A phenylalanine exposed on a β-sheet lay at the heart of this site on bacterial single-stranded DNA-binding protein, with aliphatic side chains and charged residues around it. An 82-residue helical minibinder was modelled against this surface. All structures and outcomes here were computed, so each verdict describes the predicted quality of an interface, untested by experiment.

Target sequence: MARGVNKVILVGNVGGDPETRYLPNGNAVTNVTLATSESWKDKQTGQQQERTEWHRVVFFGRLAEIVAEYVRKGSQIYVEGSLRTRKWQGQDGQDKYTTEIVVDINGNMQLLGGRPGAGGDDAPRAPREPQQRPQQAPRPAPQQQAPAPQPAPDYDSFDDDIPF

Starting binder: ETIAEAFRRYLAEYRERGDEARREFDREYGGEGLEQDPELQRQVAAIVLAQKGDELYALQFAYRFFGEPILDEYERAYRAAQ

In silico complex, binder last:
Amino acid sequence: MARGVNKVILVGNVGGDPETRYLPNGNAVTNVTLATSESWKDKQTGQQQERTEWHRVVFFGRLAEIVAEYVRKGSQIYVEGSLRTRKWQGQDGQDKYTTEIVVDINGNMQLLGGRPGAGGDDAPRAPREPQQRPQQAPRPAPQQQAPAPQPAPDYDSFDDDIPF
Amino acid sequence: ETIAEAFRRYLAEYRERGDEARREFDREYGGEGLEQDPELQRQVAAIVLAQKGDELYALQFAYRFFGEPILDEYERAYRAAQ
């Protein structure tokens, strides 16, 4: 007897470079933030409107490695995964919820849009070189990066009202 | 049955039943503060590590309920076993 379906399919653009954690035994976990946008013309003003939804996507295994290697900020990707919402308690005893899209061995990812529109049948524009080989340099001292450069949004907690 | 024993049982079923096993575990235990229970996290990490050859499958299943901390506990358990 079917008890429901938990399936998510998204096509969107990655909001920042993927963050990959390499675990023992060659396992990898990659996190991205994915933007899906909708646009329409406002019937009242005739003005073009746009609304963006931000999604936290977690990849495991081979897909995590592929995402880490080939996906960058701005890449367009197709994902198939499932929703995971966890409930946890904040410091004030209030229930808090974090929703993620988990892409595991039962899911899928495809990198899309590798063809530049300006290039057509011609050579693409000079693509950005793979500039940063994965830098496995030892971590610097923990506090050397003050987190001031990030915008003030709570990145680990996606609320509906917080832009990415 | 402890939550860790239940996790082990549902992990074994997950390969065959997929989302049904996941949903049943979540229905029964999802409200138990799983992400904020360090002793349970350690027990589950040990179960994941014991799935030699299948650790990734087990880890992704555990992640759905235990969140980011299970990755820390898995890594800790792995290094302690070296």
């Amino acid at each position: 007897m079917a008890r429901g379906v938990n399936k998510v399919i998204l096509v969107g653009n990655v909001g920042g470079d993927p963050e990959t954690r390499y675990l023992p035994n060659g396992n990898a976990v990659t996190n991205v933030t994915l933007a899906t946008s909708e646009s329409w013309k406002d019937k009242q003003t005739g003005q073009q409107q746009e609304r963006t939804e931000w999604h936290r996507v977690v990849f495991f295994g081979r897909l995590a490695e592929i995402v880490a290697e080939y996906v960058r900020k701005g890449s367009q990707i197709y994902v198939e995964g499932s929703l995971r919402t966890r409930k946890w308690q904040g410091q004030d005893g209030q229930d808090k919820y974090t929703t993620e899209i988990v892409v595991d061995i039962n899911g899928n990812m495809q990198l899309l849009g590798g063809r530049p529109g300006a290039g057509g049948d011609d050579a693409p524009r000079a693509p950005r070189e793979p500039q940063q080989r994965p830098q496995q340099a030892p971590r610097p001292a923990p506090q050397q990066q003050a987190p001031a450069p990030q915008p003030a949004p709570d990145y680990d907690s996606f609320d509906d009202d917080i832009p990415f | 049955e402890t939550i860790a024993e239940a996790f082990r049982r549902y992990l074994a079923e997950y390969r065959e039943r997929g989302d049904e096993a996941r949903r049943e575990f979540d229905r029964e235990y999802g409200g138990e503060g799983l992400e904020q229970d360090p002793e349970l996290q350690r027990q589950v990490a040990a179960i994941v590590l014991a799935q030699k050859g299948d650790e990734l499958y087990a880890l992704q299943f555990a992640y759905r309920f235990f969140g980011e901390p299970i990755l820390d506990e898995y890594e800790r358990a792995y290094r302690a076993a070296q």

The binder initially engaged mainly through its fourth and fifth helices. From helix 4, L56, Q60 and Y63 gathered around the central phenylalanine, target F60. From helix 5, D72 and E75 formed salt bridges with target R21, while Y74 and Y78 lay along target L23, P24 and N25. Each trial was made from, and compared with, the best design at that point, called the parent sequence.

## Trial 1: L56Q, L59Y and L71F

The changes L56Q, L59Y and L71F gave a predicted loss and were not kept. In the parent sequence, L56 had packed against target N27, F60 and G61, L59 had grazed target L23, and L71 had rested on target V29. The variant could not be placed reliably, so its contacts were unknown. Adding polarity beside F60 and bulk nearby may have spoiled the fit.

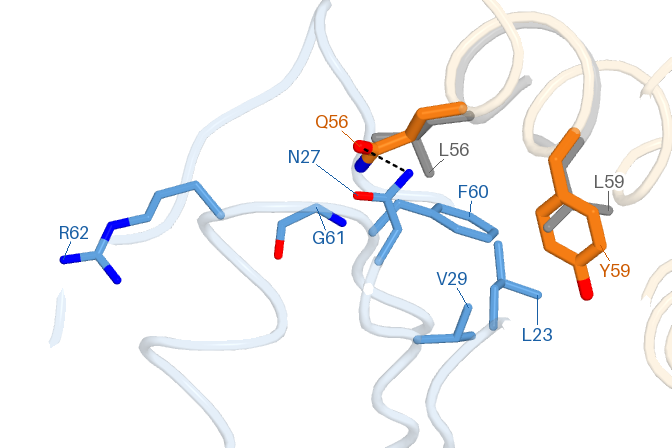
L56Q and L59Y near target L23, N27, V29 and F60, with old side chains in gray, new ones in orange and target residues in blue. Dashes in these pictures mark polar contacts in a single prediction; a bond that most other predictions lack is treated as absent in the text.

## Trial 2: D19G, E35D, L56F and Y63E

Together, D19G, E35D, L56F and Y63E were predicted to be strongly deleterious, and the parent sequence stood. Binder Y63 had covered target V58, F60, E100 and V102 and hydrogen-bonded to E100, while E35, in a binder loop, had paired with target R84 and R86. No dependable binding geometry emerged for the variant. A carboxylate would plausibly suit neither the nonpolar patch nor E100, though the other changes could also have contributed.

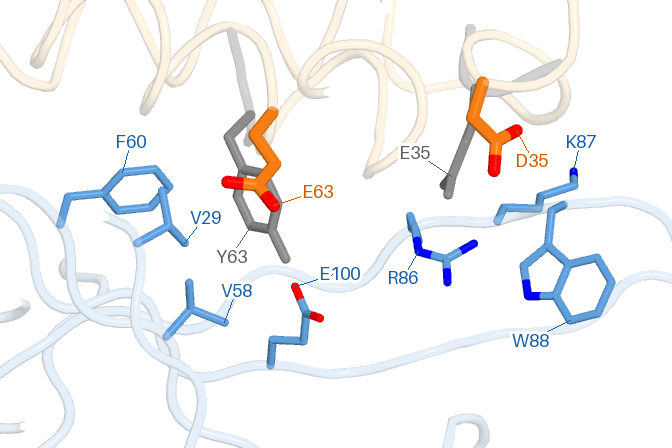
Y63E and E35D, with the variant laid onto the earlier pose, near target V58, F60, R86 and E100.

## Trial 3: L49V

L49V was predicted to be neutral and was not adopted. Neither side chain at this helix 3 position made lasting contact with the target, consistent with its tolerance of a small hydrophobic substitution.

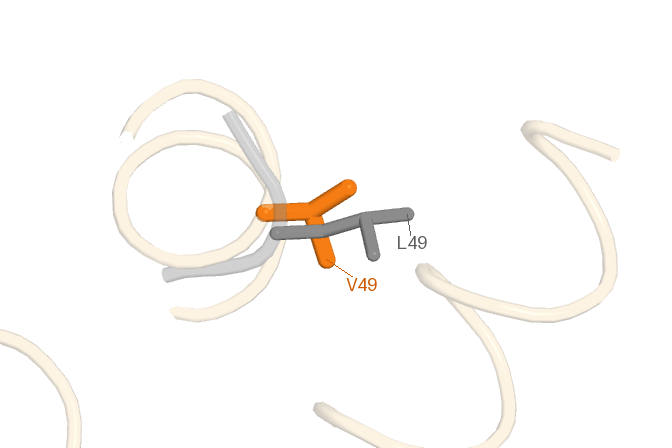
L49V, with no target residue close enough to be drawn.

## Trial 4: D19E, R22V and Y57L

A large predicted gain followed D19E, R22V and Y57L, and all three entered the parent sequence. On helix 4, L57 packed against target I105 as the tyrosine had. On helix 2, D19 and R22 had only brushed target N6; afterward V22 had no regular partner, and E19 lay near the like charge of target D104.

The clearer improvements were indirect. Binder Y14, on helix 1, now hydrogen-bonded to target D104 and packed on I105, perhaps because the smaller residue at 57 left room. Binder Y74 replaced Y78 in hydrogen bonding to target N25, while binder R64 lost its bond to target S82. No single change could be credited.

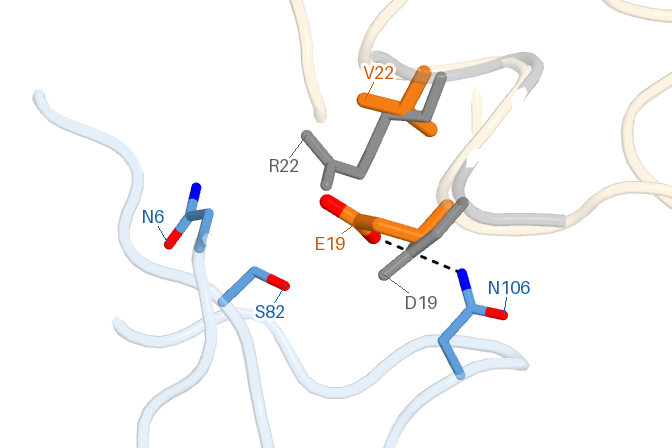
D19E and R22V, with the old binder laid onto the new pose, near target N6, S82 and N106.

## Trial 5: R23E, E32D, E35N and Y63F

Combining R23E, E32D, E35N and Y63F produced a large predicted loss, and the set was discarded. Binder F63 still lay against target V58, F60 and E100, but lacked the hydroxyl that had bonded to E100. The loop changes removed salt bridges to target K87 and R84, and E23 gave up packing on target A2. The binder also shifted, taking Y14 and L57 off target I105. New contacts to target R84 evidently did not compensate.

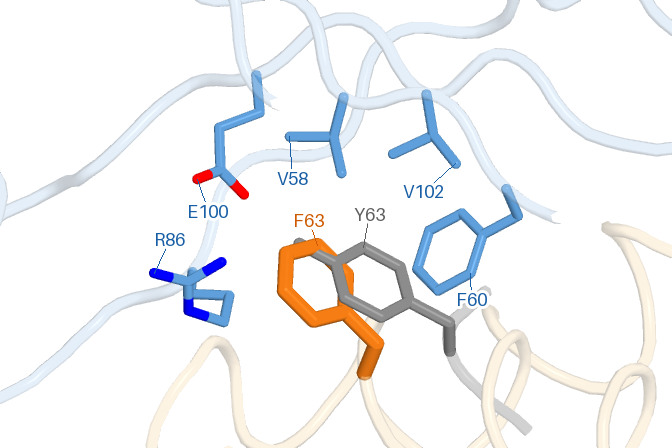
Y63F among target V58, F60, R86, E100 and V102.

## Trial 6: E75L

On its own, E75L was predicted to be strongly deleterious and was rejected. The glutamate had formed a salt bridge with target R21 while packing on target L23 and P24; leucine merely skimmed that surface. Hydrogen bonds from binder E55 to target N25 and from binder Q60 to the target I105 backbone also disappeared. The charge pair probably helped to seat more of the binder than helix 5 alone.

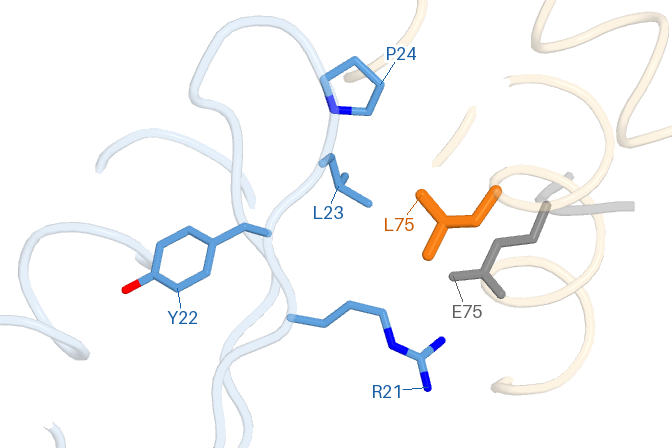
E75L beside target R21, Y22, L23 and P24.

## Trial 7: E19D, R23T and L56D

E19D, R23T and L56D brought a large predicted loss, leaving the parent sequence unchanged. Binder D56 hydrogen-bonded to target N27 but abandoned the leucine's packing on target F60 and G61. A short, charged side chain was probably a poor cover for an aromatic ring. Binder Y14 also lost its hold on target D104 and I105, so the damage extended beyond position 56.

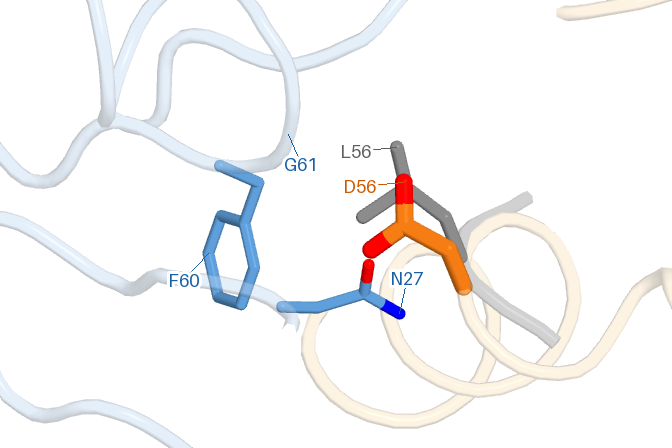
L56D next to target N27, F60 and G61.

## Trial 8: E32A, E35Q, F65D and F66W

The set E32A, E35Q, F65D and F66W was predicted to be deleterious and was dropped. Neutralizing the loop glutamates removed their salt bridges to target K87 and R84. Binder D65, on helix 4, and D26 paired with R84 instead, while W66 only grazed target R86. Meanwhile, binder Y14 and L57 left target I105, and Y63 left target V102. The new charge pairs apparently did not repay the lost contacts.

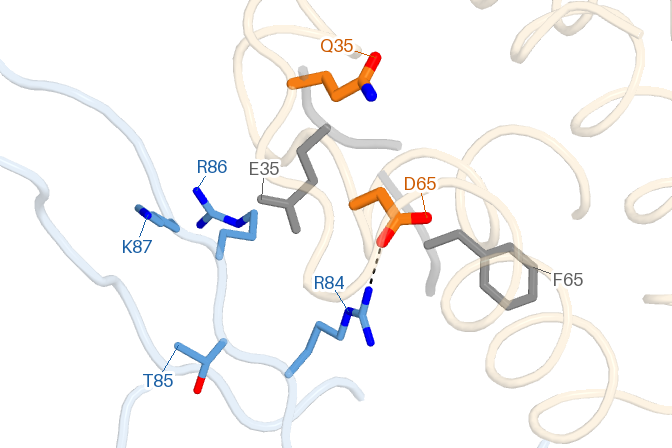
E35Q and F65D near target R84, T85, R86 and K87.

## Trial 9: E32T

E32T gave a predicted gain and was carried forward. The glutamate had formed a salt bridge with target K87, whereas the threonine made no persistent contact. The contacts did not explain the gain, but the trial showed this loop salt bridge to be dispensable in the model.

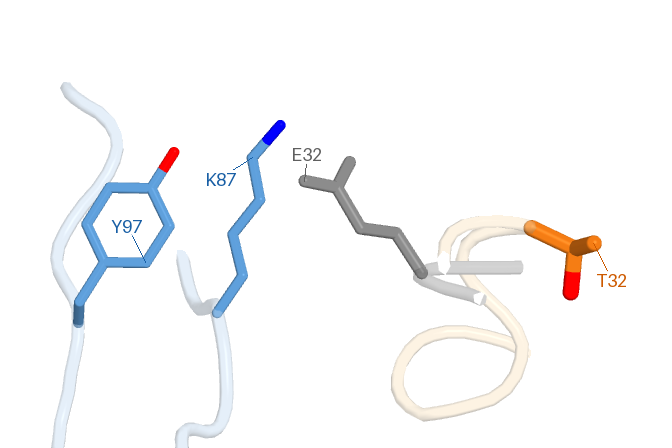
E32T near target K87 and Y97.

## Trial 10: E19D, R23T, T32Q and V48I

With E19D, R23T, T32Q and V48I came a large predicted loss, and the variant was set aside. In the parent sequence, E19 now hydrogen-bonded to target S82; the shorter aspartate only brushed target N106. Binder Y14 lost target D104, and both Y14 and L57 lost target I105. Binder T23 still packed on target A2, and positions 32 and 48 stayed off the interface, making E19D a plausible but unproven cause.

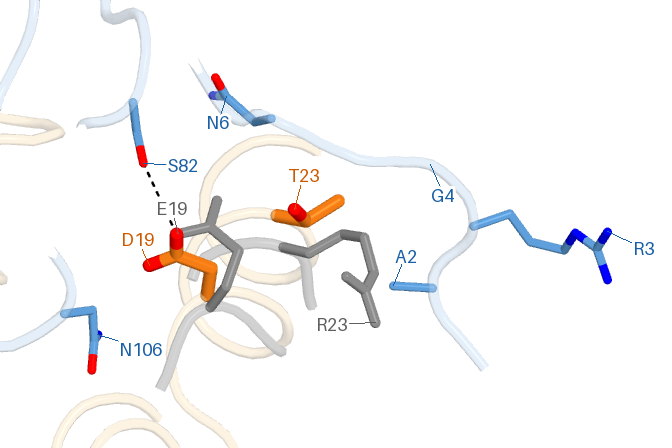
E19D and R23T near target A2, N6, S82 and N106.

## Trial 11: E19D, Y29W, T32Q and Q60E

The changes E19D, Y29W, T32Q and Q60E were predicted to be strongly deleterious, and none was retained. Binder E60 preserved the glutamine's packing and its bond to the target I105 backbone, but set a negative charge against target D104. Binder D19 kept the bond to target S82, W29 and Q32 had no regular partners, and L59 lost its packing on target L23. Repulsion from D104 offered a likely, though not isolated, explanation.

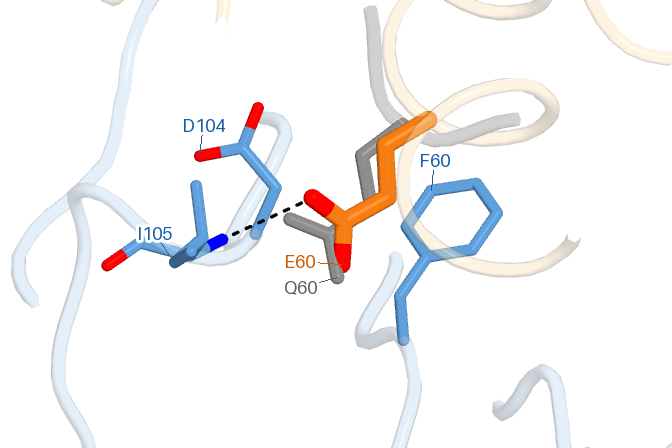
Q60E beside target F60, D104 and I105.

## Trial 12: L59F

The single change L59F caused a large predicted loss and was not kept. Phenylalanine packed on target L23 as leucine had, but binder Y63 lost contact with target V102, and binder P69 with target R86. The larger ring may have kept helix 4 from settling against the sheet.

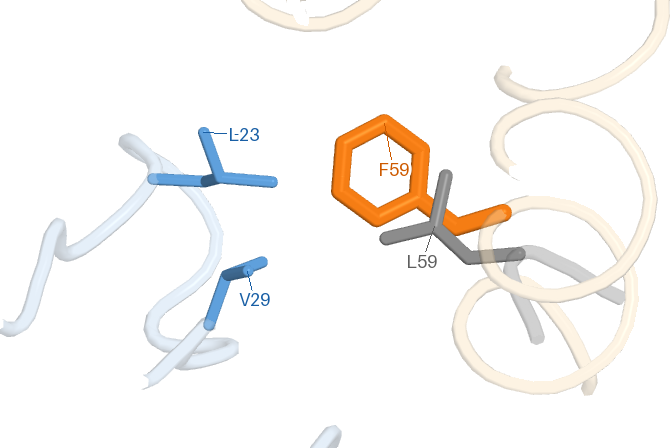
L59F beside target L23 and V29.

## Trial 13: E19D, R23E, Q60E and E68Q

A large predicted loss accompanied E19D, R23E, Q60E and E68Q, so the parent sequence remained. Binder E60 again faced the like charge of target D104, this time without the bond to the I105 backbone. Binder Y14 and L57 came off I105, and L59 came off target L23. A hydrogen bond from binder Q68 to target N31 and new salt bridges to target R84 and R86 seemed insufficient to offset this.

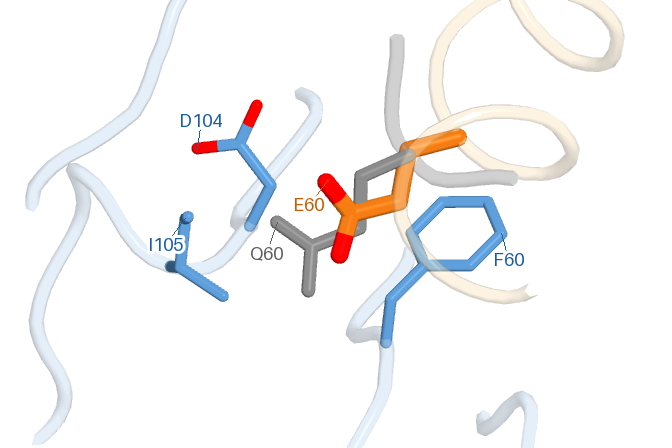
Q60E with target F60, D104 and I105 around it.

## Trial 14: I3P

I3P was predicted to be strongly deleterious and was discarded. Neither residue at this helix 1 position steadily touched the target, although binder L59 lost its packing on target L23. Direct contacts explained little. Proline, which lacks an amide hydrogen and restricts the backbone, may have disturbed the helix or its packing within the binder.

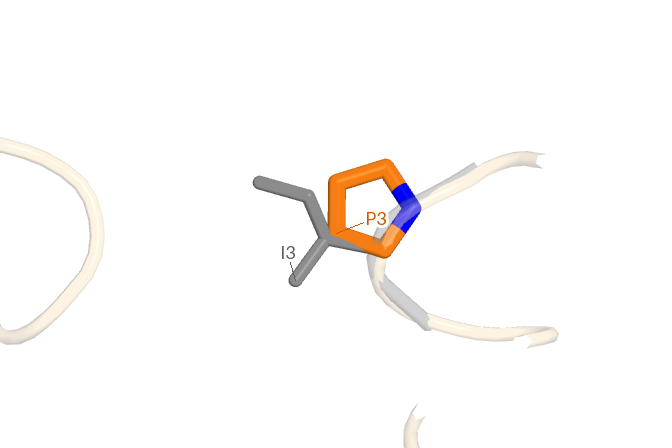
I3P, with the old binder laid onto the new pose and no target residue near enough to be drawn.

## Trial 15: E68L

E68L led to a large predicted loss and was rejected. The glutamate, on helix 5, had made only glancing contact with target R21, yet the leucine variant could not be positioned with confidence. So slight a contact did not account for the result.

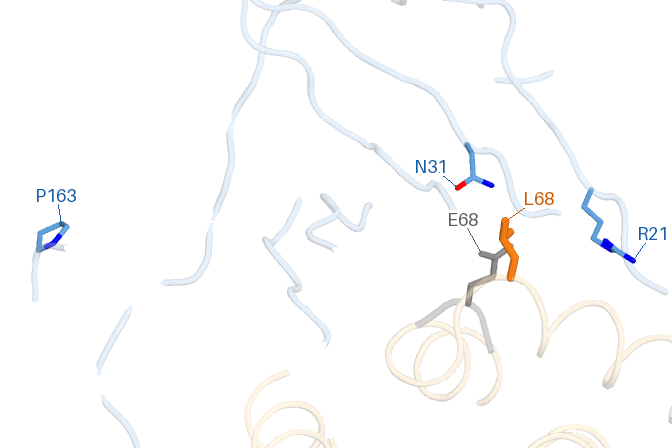
E68L near target R21, N31 and P163.

## Trial 16: Y29F, V44A, V48I and L59I

Y29F, V44A, V48I and L59I were together predicted to be beneficial and were adopted. Binder I59 kept the leucine's contact with target L23 and also reached target F60, while binder Y74 gained packing on target P24. The other changes, on helices 2 and 3, made no lasting target contact. Isoleucine's different branching may have improved the fit without aromatic bulk, although adjustments within the binder could have shared the credit.

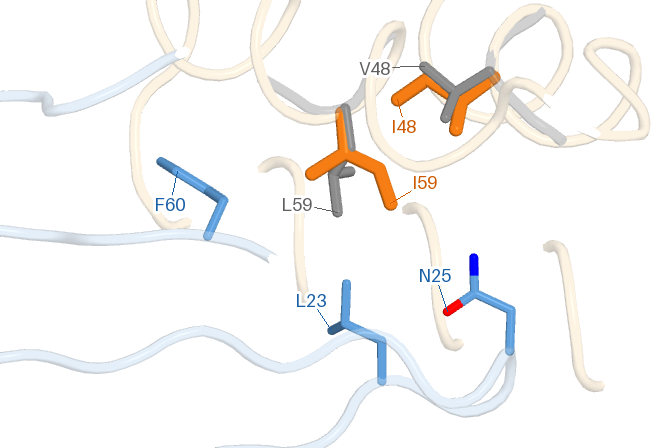
L59I and V48I, with target L23, N25 and F60.

## The resulting design

The trial 16 variant was the best overall, with a confidently modelled interface and a large predicted gain over the start. It carried D19E, R22V, Y29F, E32T, V44A, V48I, Y57L and L59I.

Final binder: ETIAEAFRRYLAEYRERGEEAVREFDREFGGTGLEQDPELQRQAAAIILAQKGDELLAIQFAYRFFGEPILDEYERAYRAAQ

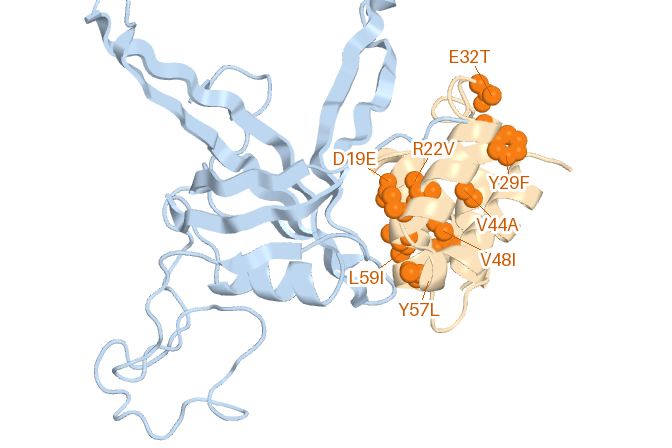
The whole final complex, with the target in pale blue, the binder in pale orange and side chains that differ from the start as orange spheres.

## What the predictions favored

The predictions favored close packing around target F60, supplied by medium-sized aliphatic residues at binder positions 56 and 59, a neutral glutamine at 60, and a tyrosine at 63 whose hydroxyl reached target E100. Alongside, binder Y14 and L57 covered target I105, packing that many losing variants gave up. Binder R64 paired with target D104, and E19 hydrogen-bonded to target N106. Every return to aspartate at 19 accompanied a loss, though always among other changes.

On helix 5, the favored design offered acidic D72 and E75 to target R21, and aromatic Y74 and Y78 to the target's P24–N25 loop. Salt bridges to target R84, R86 and K87 appeared less valuable, and the final interface had none.

The clearest things to avoid, each tested alone, were phenylalanine at binder position 59, leucine in place of glutamate at 68 or 75, and proline at 3. Combined changes also argued against polar residues at 56, a negative charge at 60 and replacement of the tyrosine at 63.